# Shaping a minibinder against a PaaI family thioesterase

The binder covers a surface made of a helix, the loop that follows it and a neighbouring strand at the start of the chain. This surface belongs to the target, a PaaI family thioesterase from Sphingomonadaceae. All structures and binding outcomes here are computed predictions, and none comes from an experiment.

Target sequence: MIVRLDPDGRARTRMFPERRHTNLADNLHGGTILSLIDVSLFSCSRMFGLIEAGTSVTLDLSVQFLGAGKADQPLDAVAELLKETRRLLFLRGLVEQDGEAIAAYSGTIRKPTAR

Starting design, a minibinder of 77 residues: GREYLVRVERDGDDYDVYVYEEGADRPLPPSEIERVRVEENGRFVDVVVRLRNGDVVDAFAVIHPFFNDVVVRREVQ

Co-folded model of the target and the binder:
């Protein structure tokens, strides 16, 4: 998968789904989408320079499944920072494929403990 | 400056690191790599590659059980 910053400042995490990521109807399994979202929270935080090192954890994740994803096309999670506190990052994003919204999400990460 | 793509693949207990020049479909050969440092750090794998041409490429990957690799595009001066 590929991680980059978009020109508008959002962080984009791209994966390349394969047939093993699909259900019997050839749609991407919800677990695949959730896994990409989980990765995107941390890749986004790292790309924004909000987490440099140490252990961080996902405290909360809310997901709305909006549409079916397909194999054999890139699948993107595009995330942005909503708020940073001393201990927490509040993030939101959209999972997109070929111009279509696949899922919307929001999540909270606890930053590593300072030493 | 030059752009590099760093691909980090998990292989058992180790990581394989591949460095690509911008637009290349094949990684740099081992003869162009001077040193690779890989370090796990929480949810991340930090990677620093020193190329024999003097470039230093700094990249990361996110550790996740469902994905074998993470690729980060990096630009160096």
């Amino acid at each position: 998968m590929i991680v980059r910053l978009d020109p508008d400042g959002r962080a984009r995490t791209r994966m390349f789904p394969e047939r093993r990521h699909t259900n019997l109807a050839d749609n991407l399994h919800g677990g695949t989408i959730l896994s990409l979202i989980d990765v995107s929270l941390f890749s986004c935080s790292r790309m924004f320079g909000l987490i440099e090192a140490g252990t961080s954890v996902t405290l909360d994740l809310s997901v709305q499944f909006l549409g079916a994803g397909k194999a054999d096309q890139p699948l993107d999670a595009v995330a942005e920072l909503l708020k940073e506190t001393r201990r927490l990052l509040f993030l939101r994003g959209l999972v997109e494929q070929d111009g279509e919204a696949i899922a919307a999400y929001s999540g909270t990460i606890r930053k590593p403990t300072a030493r | 400056g030059r752009e590099y793509l760093v691909r980090v693949e998990r292989d058992g207990d180790d990581y394989d690191v591949y460095v690509y020049e911008e637009g290349a479909d094949r990684p740099l050969p081992p003869s162009e790599i001077e040193r690779v440092r890989v370090e796990e750090n929480g949810r991340f794998v930090d990677v620093v590659v020193r190329l024999r041409n003097g470039d230093v490429v700094d990249a990361f990957a996110v550790i996740h059980p469902f994905f074998n690799d993470v690729v980060v595009r990096r630009e160096v001066q």

Each candidate is made from the best design so far. Mutations are always in the binder, and the target's residues are identified as such.

## The target's first strand

The first candidate has glutamine in place of Val70, which rests on target Met1, and glutamate in place of Arg73, which grazes target Val3. The modelled interaction gets stronger, and both mutations are carried forward. Gln70 still meets target Met1, while Glu73 forms a backbone hydrogen bond with target Val3 and lies against target Arg4. Binder Asp69 also gains a backbone bond to target Met1. Longer strand pairing and a more compatible charge beside the arginine may explain the gain, though neither mutation can be credited alone.

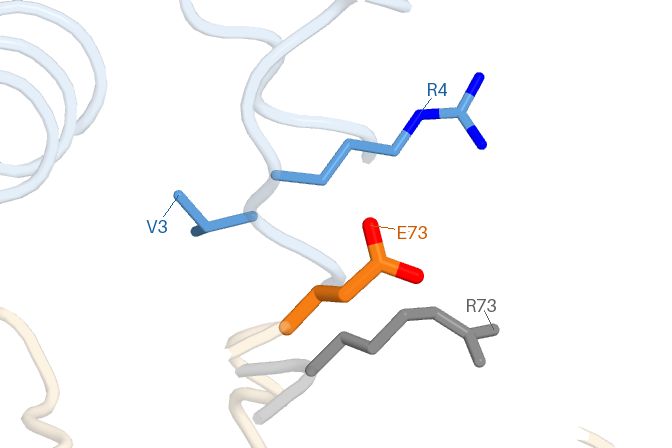
Glutamate in place of Arg73 near target Val3 and Arg4, with the old side chain gray, the new one orange and target residues blue. In every panel, a dashed line is a polar contact in that particular model; the text goes by what most predictions agree on, which may be fewer bonds.

## The helix and the loop beyond it

Next comes leucine in place of Phe60, whose ring lies against target Ser43, Arg46 and Met47. The modelled interaction becomes much weaker. The binder can no longer be placed reliably, which suggests that a smaller, branched side chain cannot stand in for the broad ring.

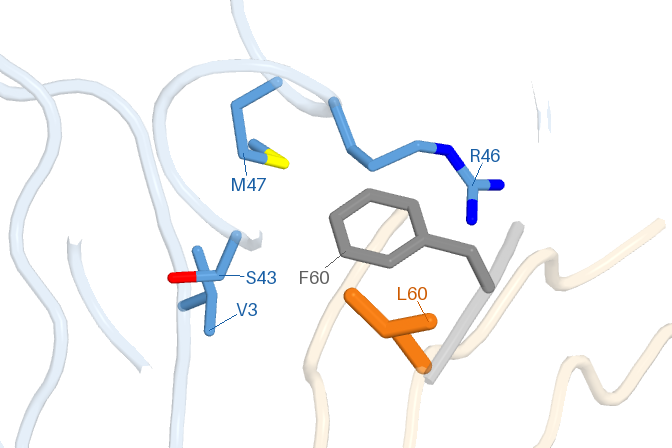
Leucine in place of Phe60, with target Val3, Ser43, Arg46 and Met47.

Another candidate combines proline in place of Asn41 with isoleucine in place of Arg43. Asn41 touches target Ala53 and hydrogen-bonds to the backbone of target Gly54, while Arg43 forms a salt bridge with target Asp38 and leans on target Phe42. The result is a far weaker modelled interaction. Pro41 makes no lasting contact, and Ile43 keeps only the phenylalanine. Losing the polar links probably matters, but the mutations' separate effects are unknown.

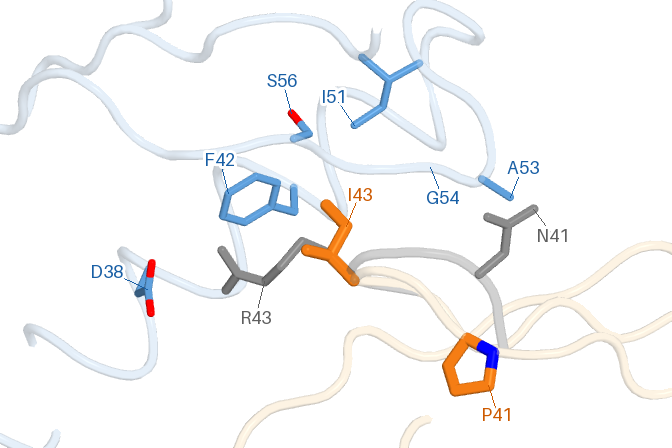
Isoleucine in place of Arg43 and proline in place of Asn41, with target Asp38, Phe42, Ile51, Ala53, Gly54 and Ser56.

Serine goes in place of Gly42, a loop residue that just brushes target Gly54 and Thr55. The modelled interaction weakens. Ser42 settles against target Thr55, but neighbouring Asn41 loses its hydrogen bond to target Gly54. Glycine allows backbone angles that other residues resist, so it may help this turn position the asparagine.

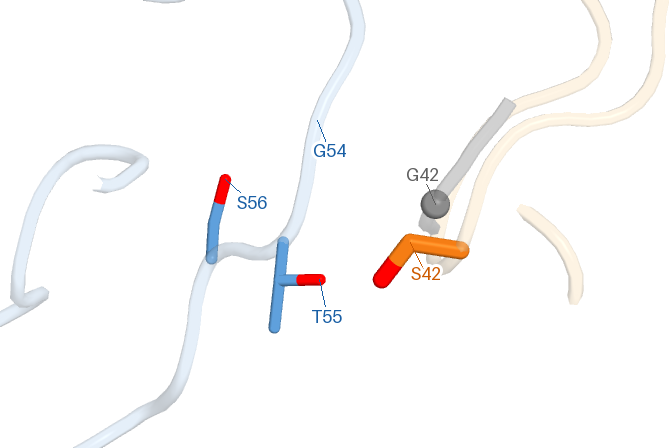
Serine in place of Gly42, with target Gly54, Thr55 and Ser56.

Tyrosine in place of Val62 changes a side chain seated among target Val39, Phe42 and Ser43. This weakens the modelled interaction sharply. Tyr62 keeps the valine and phenylalanine contacts and hydrogen-bonds to target Asp38, which loses its salt bridge with binder Arg43. The large ring probably rearranges the interface at a cost that new contacts, including a bond from Arg43 to the backbone of target Ser56, do not repay.

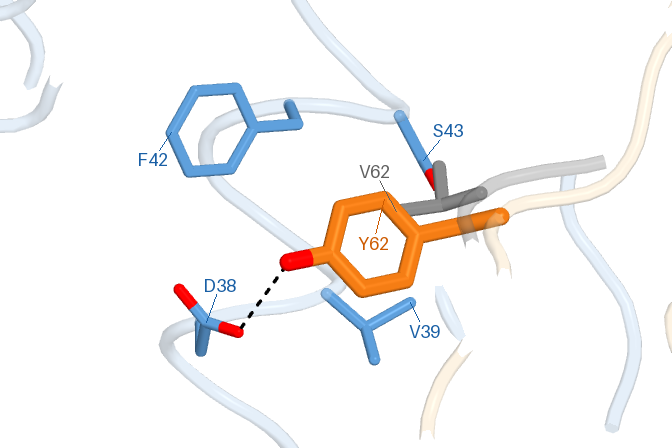
Tyrosine in place of Val62, with target Asp38, Val39, Phe42 and Ser43.

## The flanking strand and loop

Phenylalanine is tried in place of Glu73, which pairs with the backbone of target Val3 and touches target Arg4. The modelled interaction gets weaker. Phe73 retains both contacts and adds target Ile2, so the likely cost is the missing negative charge beside the arginine.

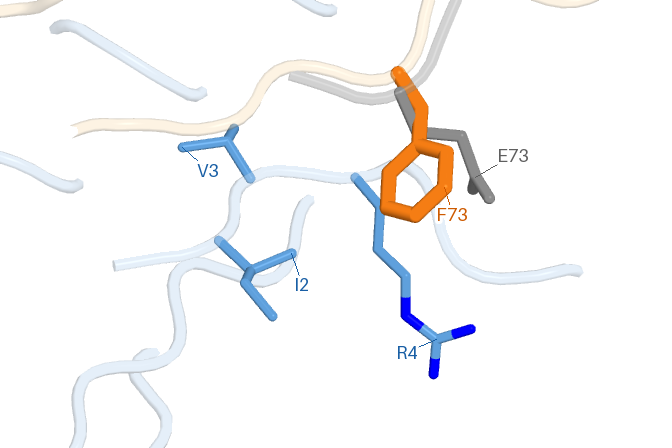
Phenylalanine in place of Glu73, with target Ile2, Val3 and Arg4.

Phenylalanine in place of Glu73 appears again, now with glutamate in place of Asn41, the partner of target Ala53 and Gly54. The modelled interaction is weaker than in the best design so far. Glu41 touches both loop residues without the hydrogen bond, and Phe73 merely rests on target Val3. Binder Asp69, Gln70 and Val71 lose their links to target Met1, while binder Arg74 approaches the like-charged target Arg4. The strand pairing seems to fray, though the glutamate's share of the outcome is unclear.

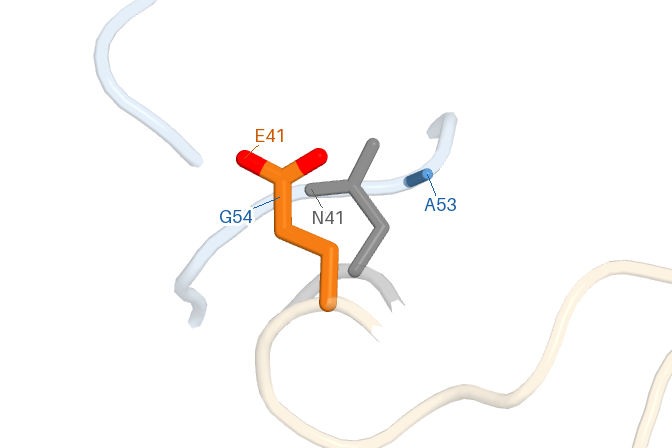
Glutamate in place of Asn41, with target Ala53 and Gly54.

## The face of the helix

Tyrosine in place of Phe60 adds a hydroxyl to the ring covering target Ser43, Arg46 and Met47. A much weaker modelled interaction follows. Tyr60 still touches the arginine and hydrogen-bonds to the backbone of the other two. Together with the leucine result, this suggests a site fitted to phenylalanine's shape, where a hydroxyl may cost more in crowding and lost water contacts than its bonds return.

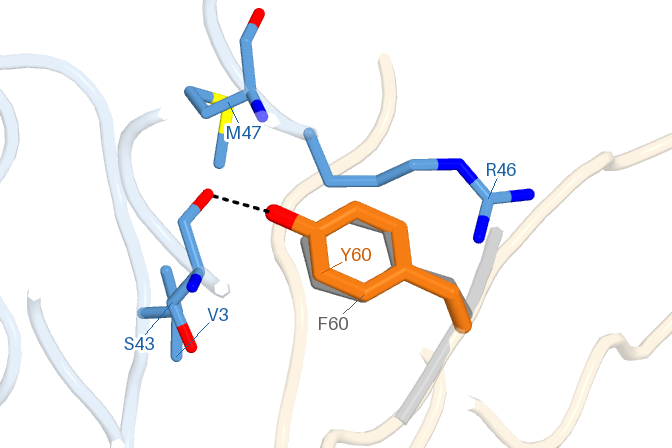
Tyrosine in place of Phe60, with target Val3, Ser43, Arg46 and Met47.

Alanine in place of Val62 shortens the side chain facing target Val39, Phe42 and Ser43. The modelled interaction is far weaker, and no dependable arrangement of the complex emerges. Alanine probably underfills a space that tyrosine overfills.

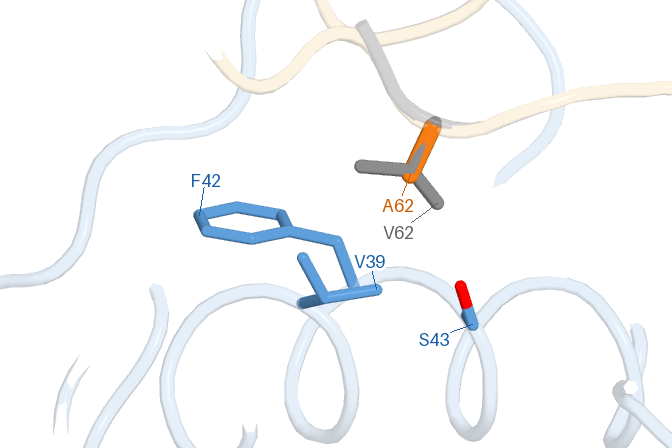
Alanine in place of Val62, with target Val39, Phe42 and Ser43.

The next candidate has leucine in place of His64, which touches target Ser35 and Val39 and hydrogen-bonds to target Asp38. The modelled interaction weakens greatly. The binder's position becomes too uncertain to read contacts, but leucine's inability to bond with the aspartate is a plausible cause.

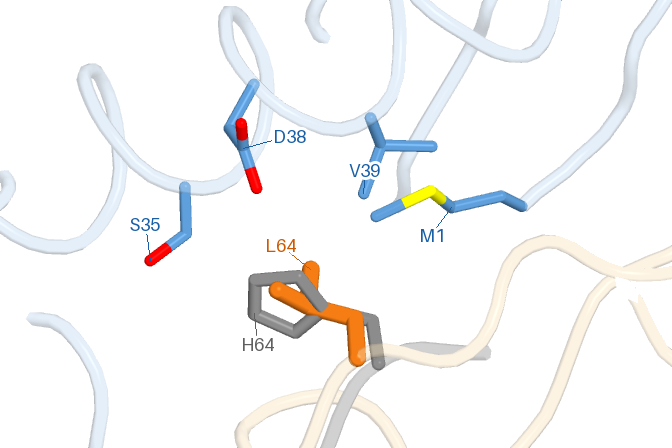
Leucine in place of His64, with target Met1, Ser35, Asp38 and Val39.

## The turn facing the target's loop

Tyrosine goes in place of Asn41, which touches target Ala53 and bonds to target Gly54. The strength of the modelled interaction is essentially unchanged, and the mutation is not kept. Tyr41 lies against target Ala53, Gly54 and Arg115. Binder Arg43 gains a backbone bond to that glycine, and binder Phe44 reaches the alanine. These contacts may offset the loss of asparagine's bond.

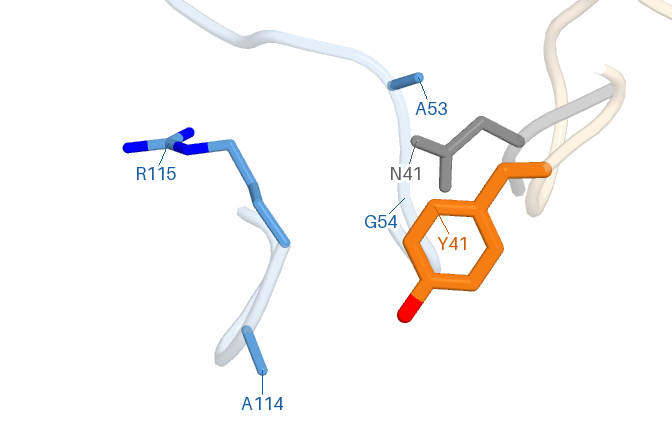
Tyrosine in place of Asn41, with target Ala53, Gly54, Ala114 and Arg115.

Glutamine in place of Asn41, at the same loop, comes with serine in place of Gln70, which rests on target Met1. Together they weaken the modelled interaction. Gln41 keeps only target Ala53, Ser70 scarcely reaches the methionine, and binder Asp69 loses its backbone bond there. Loosening at either site could be responsible.

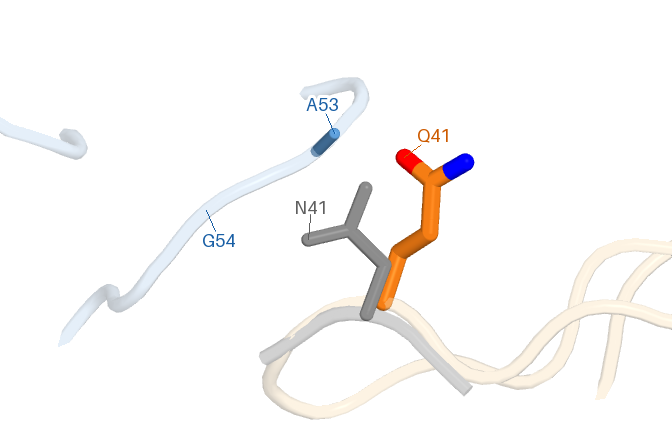
Glutamine in place of Asn41, with target Ala53 and Gly54.

Arginine in place of Asn41 and histidine in place of Arg43 alter the partners of target Gly54 and Asp38, respectively. The modelled interaction comes out weaker. Arg41 touches only target Ala53, while His43 meets target Phe42, Thr55 and Ser56 and bonds to that serine's backbone. These contacts apparently do not replace the original hydrogen bond and salt bridge.

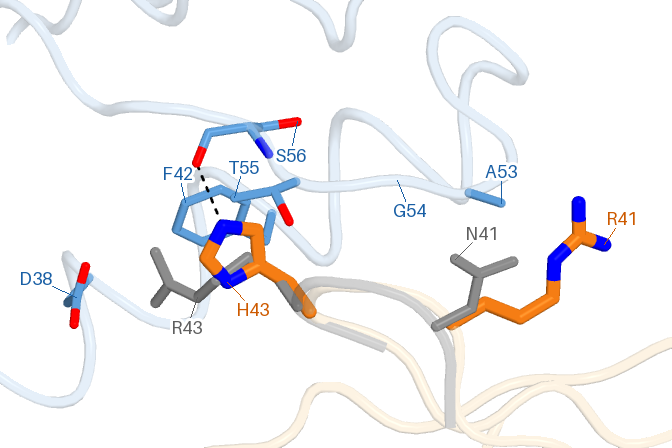
Histidine in place of Arg43 and arginine in place of Asn41, with target Asp38, Phe42, Ala53, Gly54, Thr55 and Ser56.

## Around the helix's arginine

One candidate pairs glycine in place of Asp46, the salt-bridge partner of target Arg46, with tyrosine in place of Val62, which contacts target Val39, Phe42 and Ser43. The modelled interaction gets much weaker, with no trustworthy placement of the binder. Tyrosine alone already has a large effect, so this says little about the glycine.

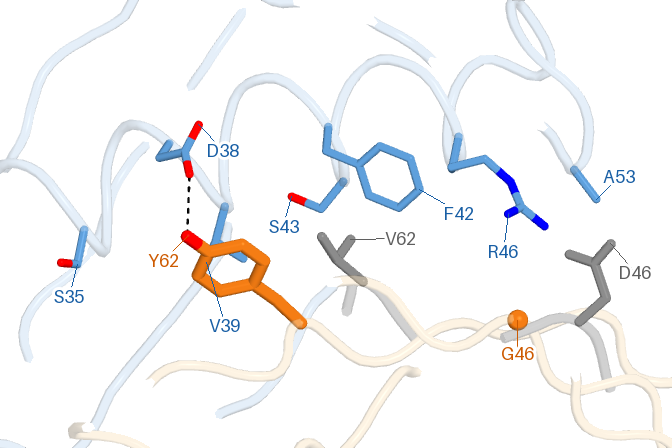
Tyrosine in place of Val62 and glycine in place of Asp46, with target Ser35, Asp38, Val39, Phe42, Ser43, Arg46 and Ala53.

Lysine in place of Asp46 reverses the charge facing target Arg46. The modelled interaction loses strength. Lys46 only skims target Glu52 and Ala53, and binder Arg74 now lies near the target's arginine. Attraction has probably given way to repulsion.

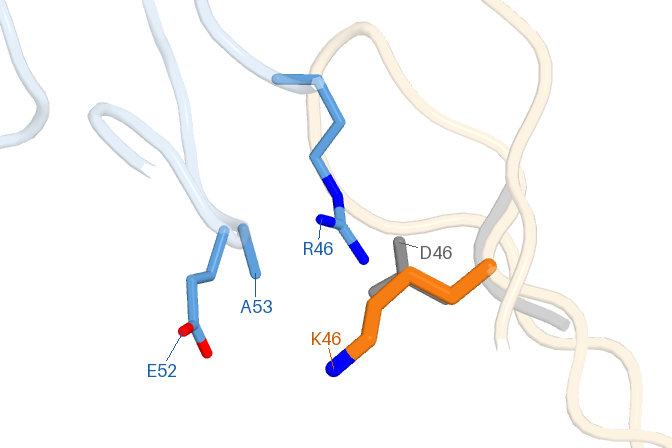
Lysine in place of Asp46, with target Arg46, Glu52 and Ala53.

## The binder's sheet and its pairing edge

Isoleucine goes in place of Val57, a strand residue with no persistent target contact. The modelled interaction strengthens, and this becomes the best design so far. Ile57 makes no lasting contact either, so the interface does not explain the gain.

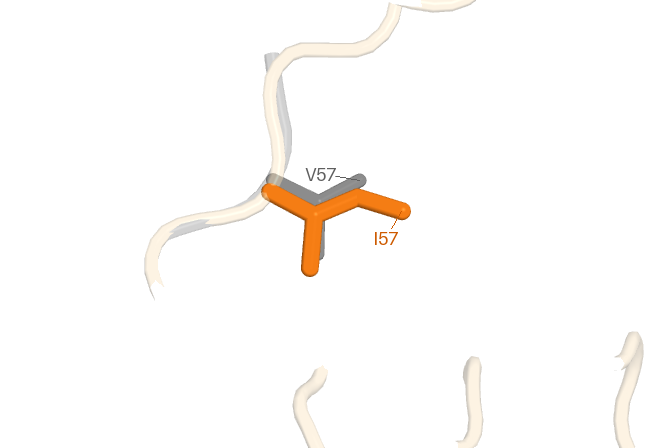
Isoleucine in place of Val57, with no target residue near enough to show.

Serine in place of Val71 changes a residue that touches target Ile2 and pairs with the backbones of target Met1 and Val3. The modelled interaction gets stronger, and the mutation is kept. Ser71 gives up the isoleucine contact but preserves the pairing, and binder Val72 now rests on target Val3. The smaller side chain may let the strand settle more favorably.

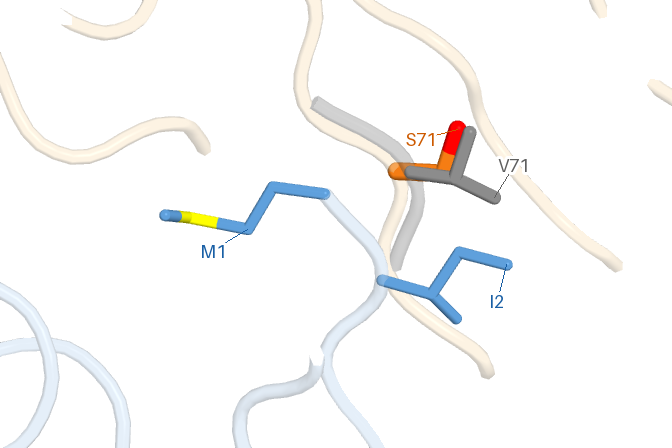
Serine in place of Val71, with target Met1 and Ile2.

## The whole interface

The best design overall carries Ile57, Gln70, Ser71 and Glu73. Its modelled interaction is much stronger than the starting design's, and its interface is predicted with confidence.

Final sequence: GREYLVRVERDGDDYDVYVYEEGADRPLPPSEIERVRVEENGRFVDVVVRLRNGDVIDAFAVIHPFFNDQSVEREVQ

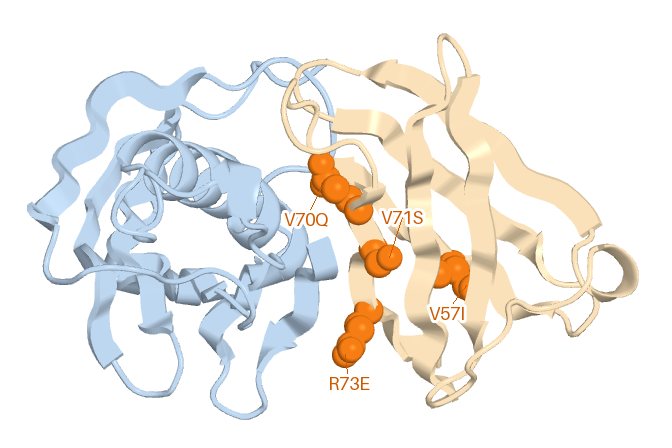
The final complex, with the target pale blue, the binder pale orange and side chains that differ from the start as orange spheres.

Against the target's helix, the predictions favor closely fitted nonpolar side chains: phenylalanine at binder position 60 and valine at 62. Binder Phe44, Phe66 and Phe67 add to this packing but remain untested. The helix's charged residues appear to want polar partners, with binder Arg43 and His64 serving target Asp38, and binder Asp46 serving target Arg46. At the target's loop, the favored turn has glycine at 42 and asparagine or tyrosine at 41.

Along the target's first strand, the predictions favor backbone pairing through binder residues 69 to 73, with glutamine at 70, a small serine at 71 and glutamate at 73. Away from the contacts, they prefer isoleucine at 57. They argue against resizing positions 60 and 62, removing the partners of the target's charges, or trading a good fit for an extra hydrogen bond.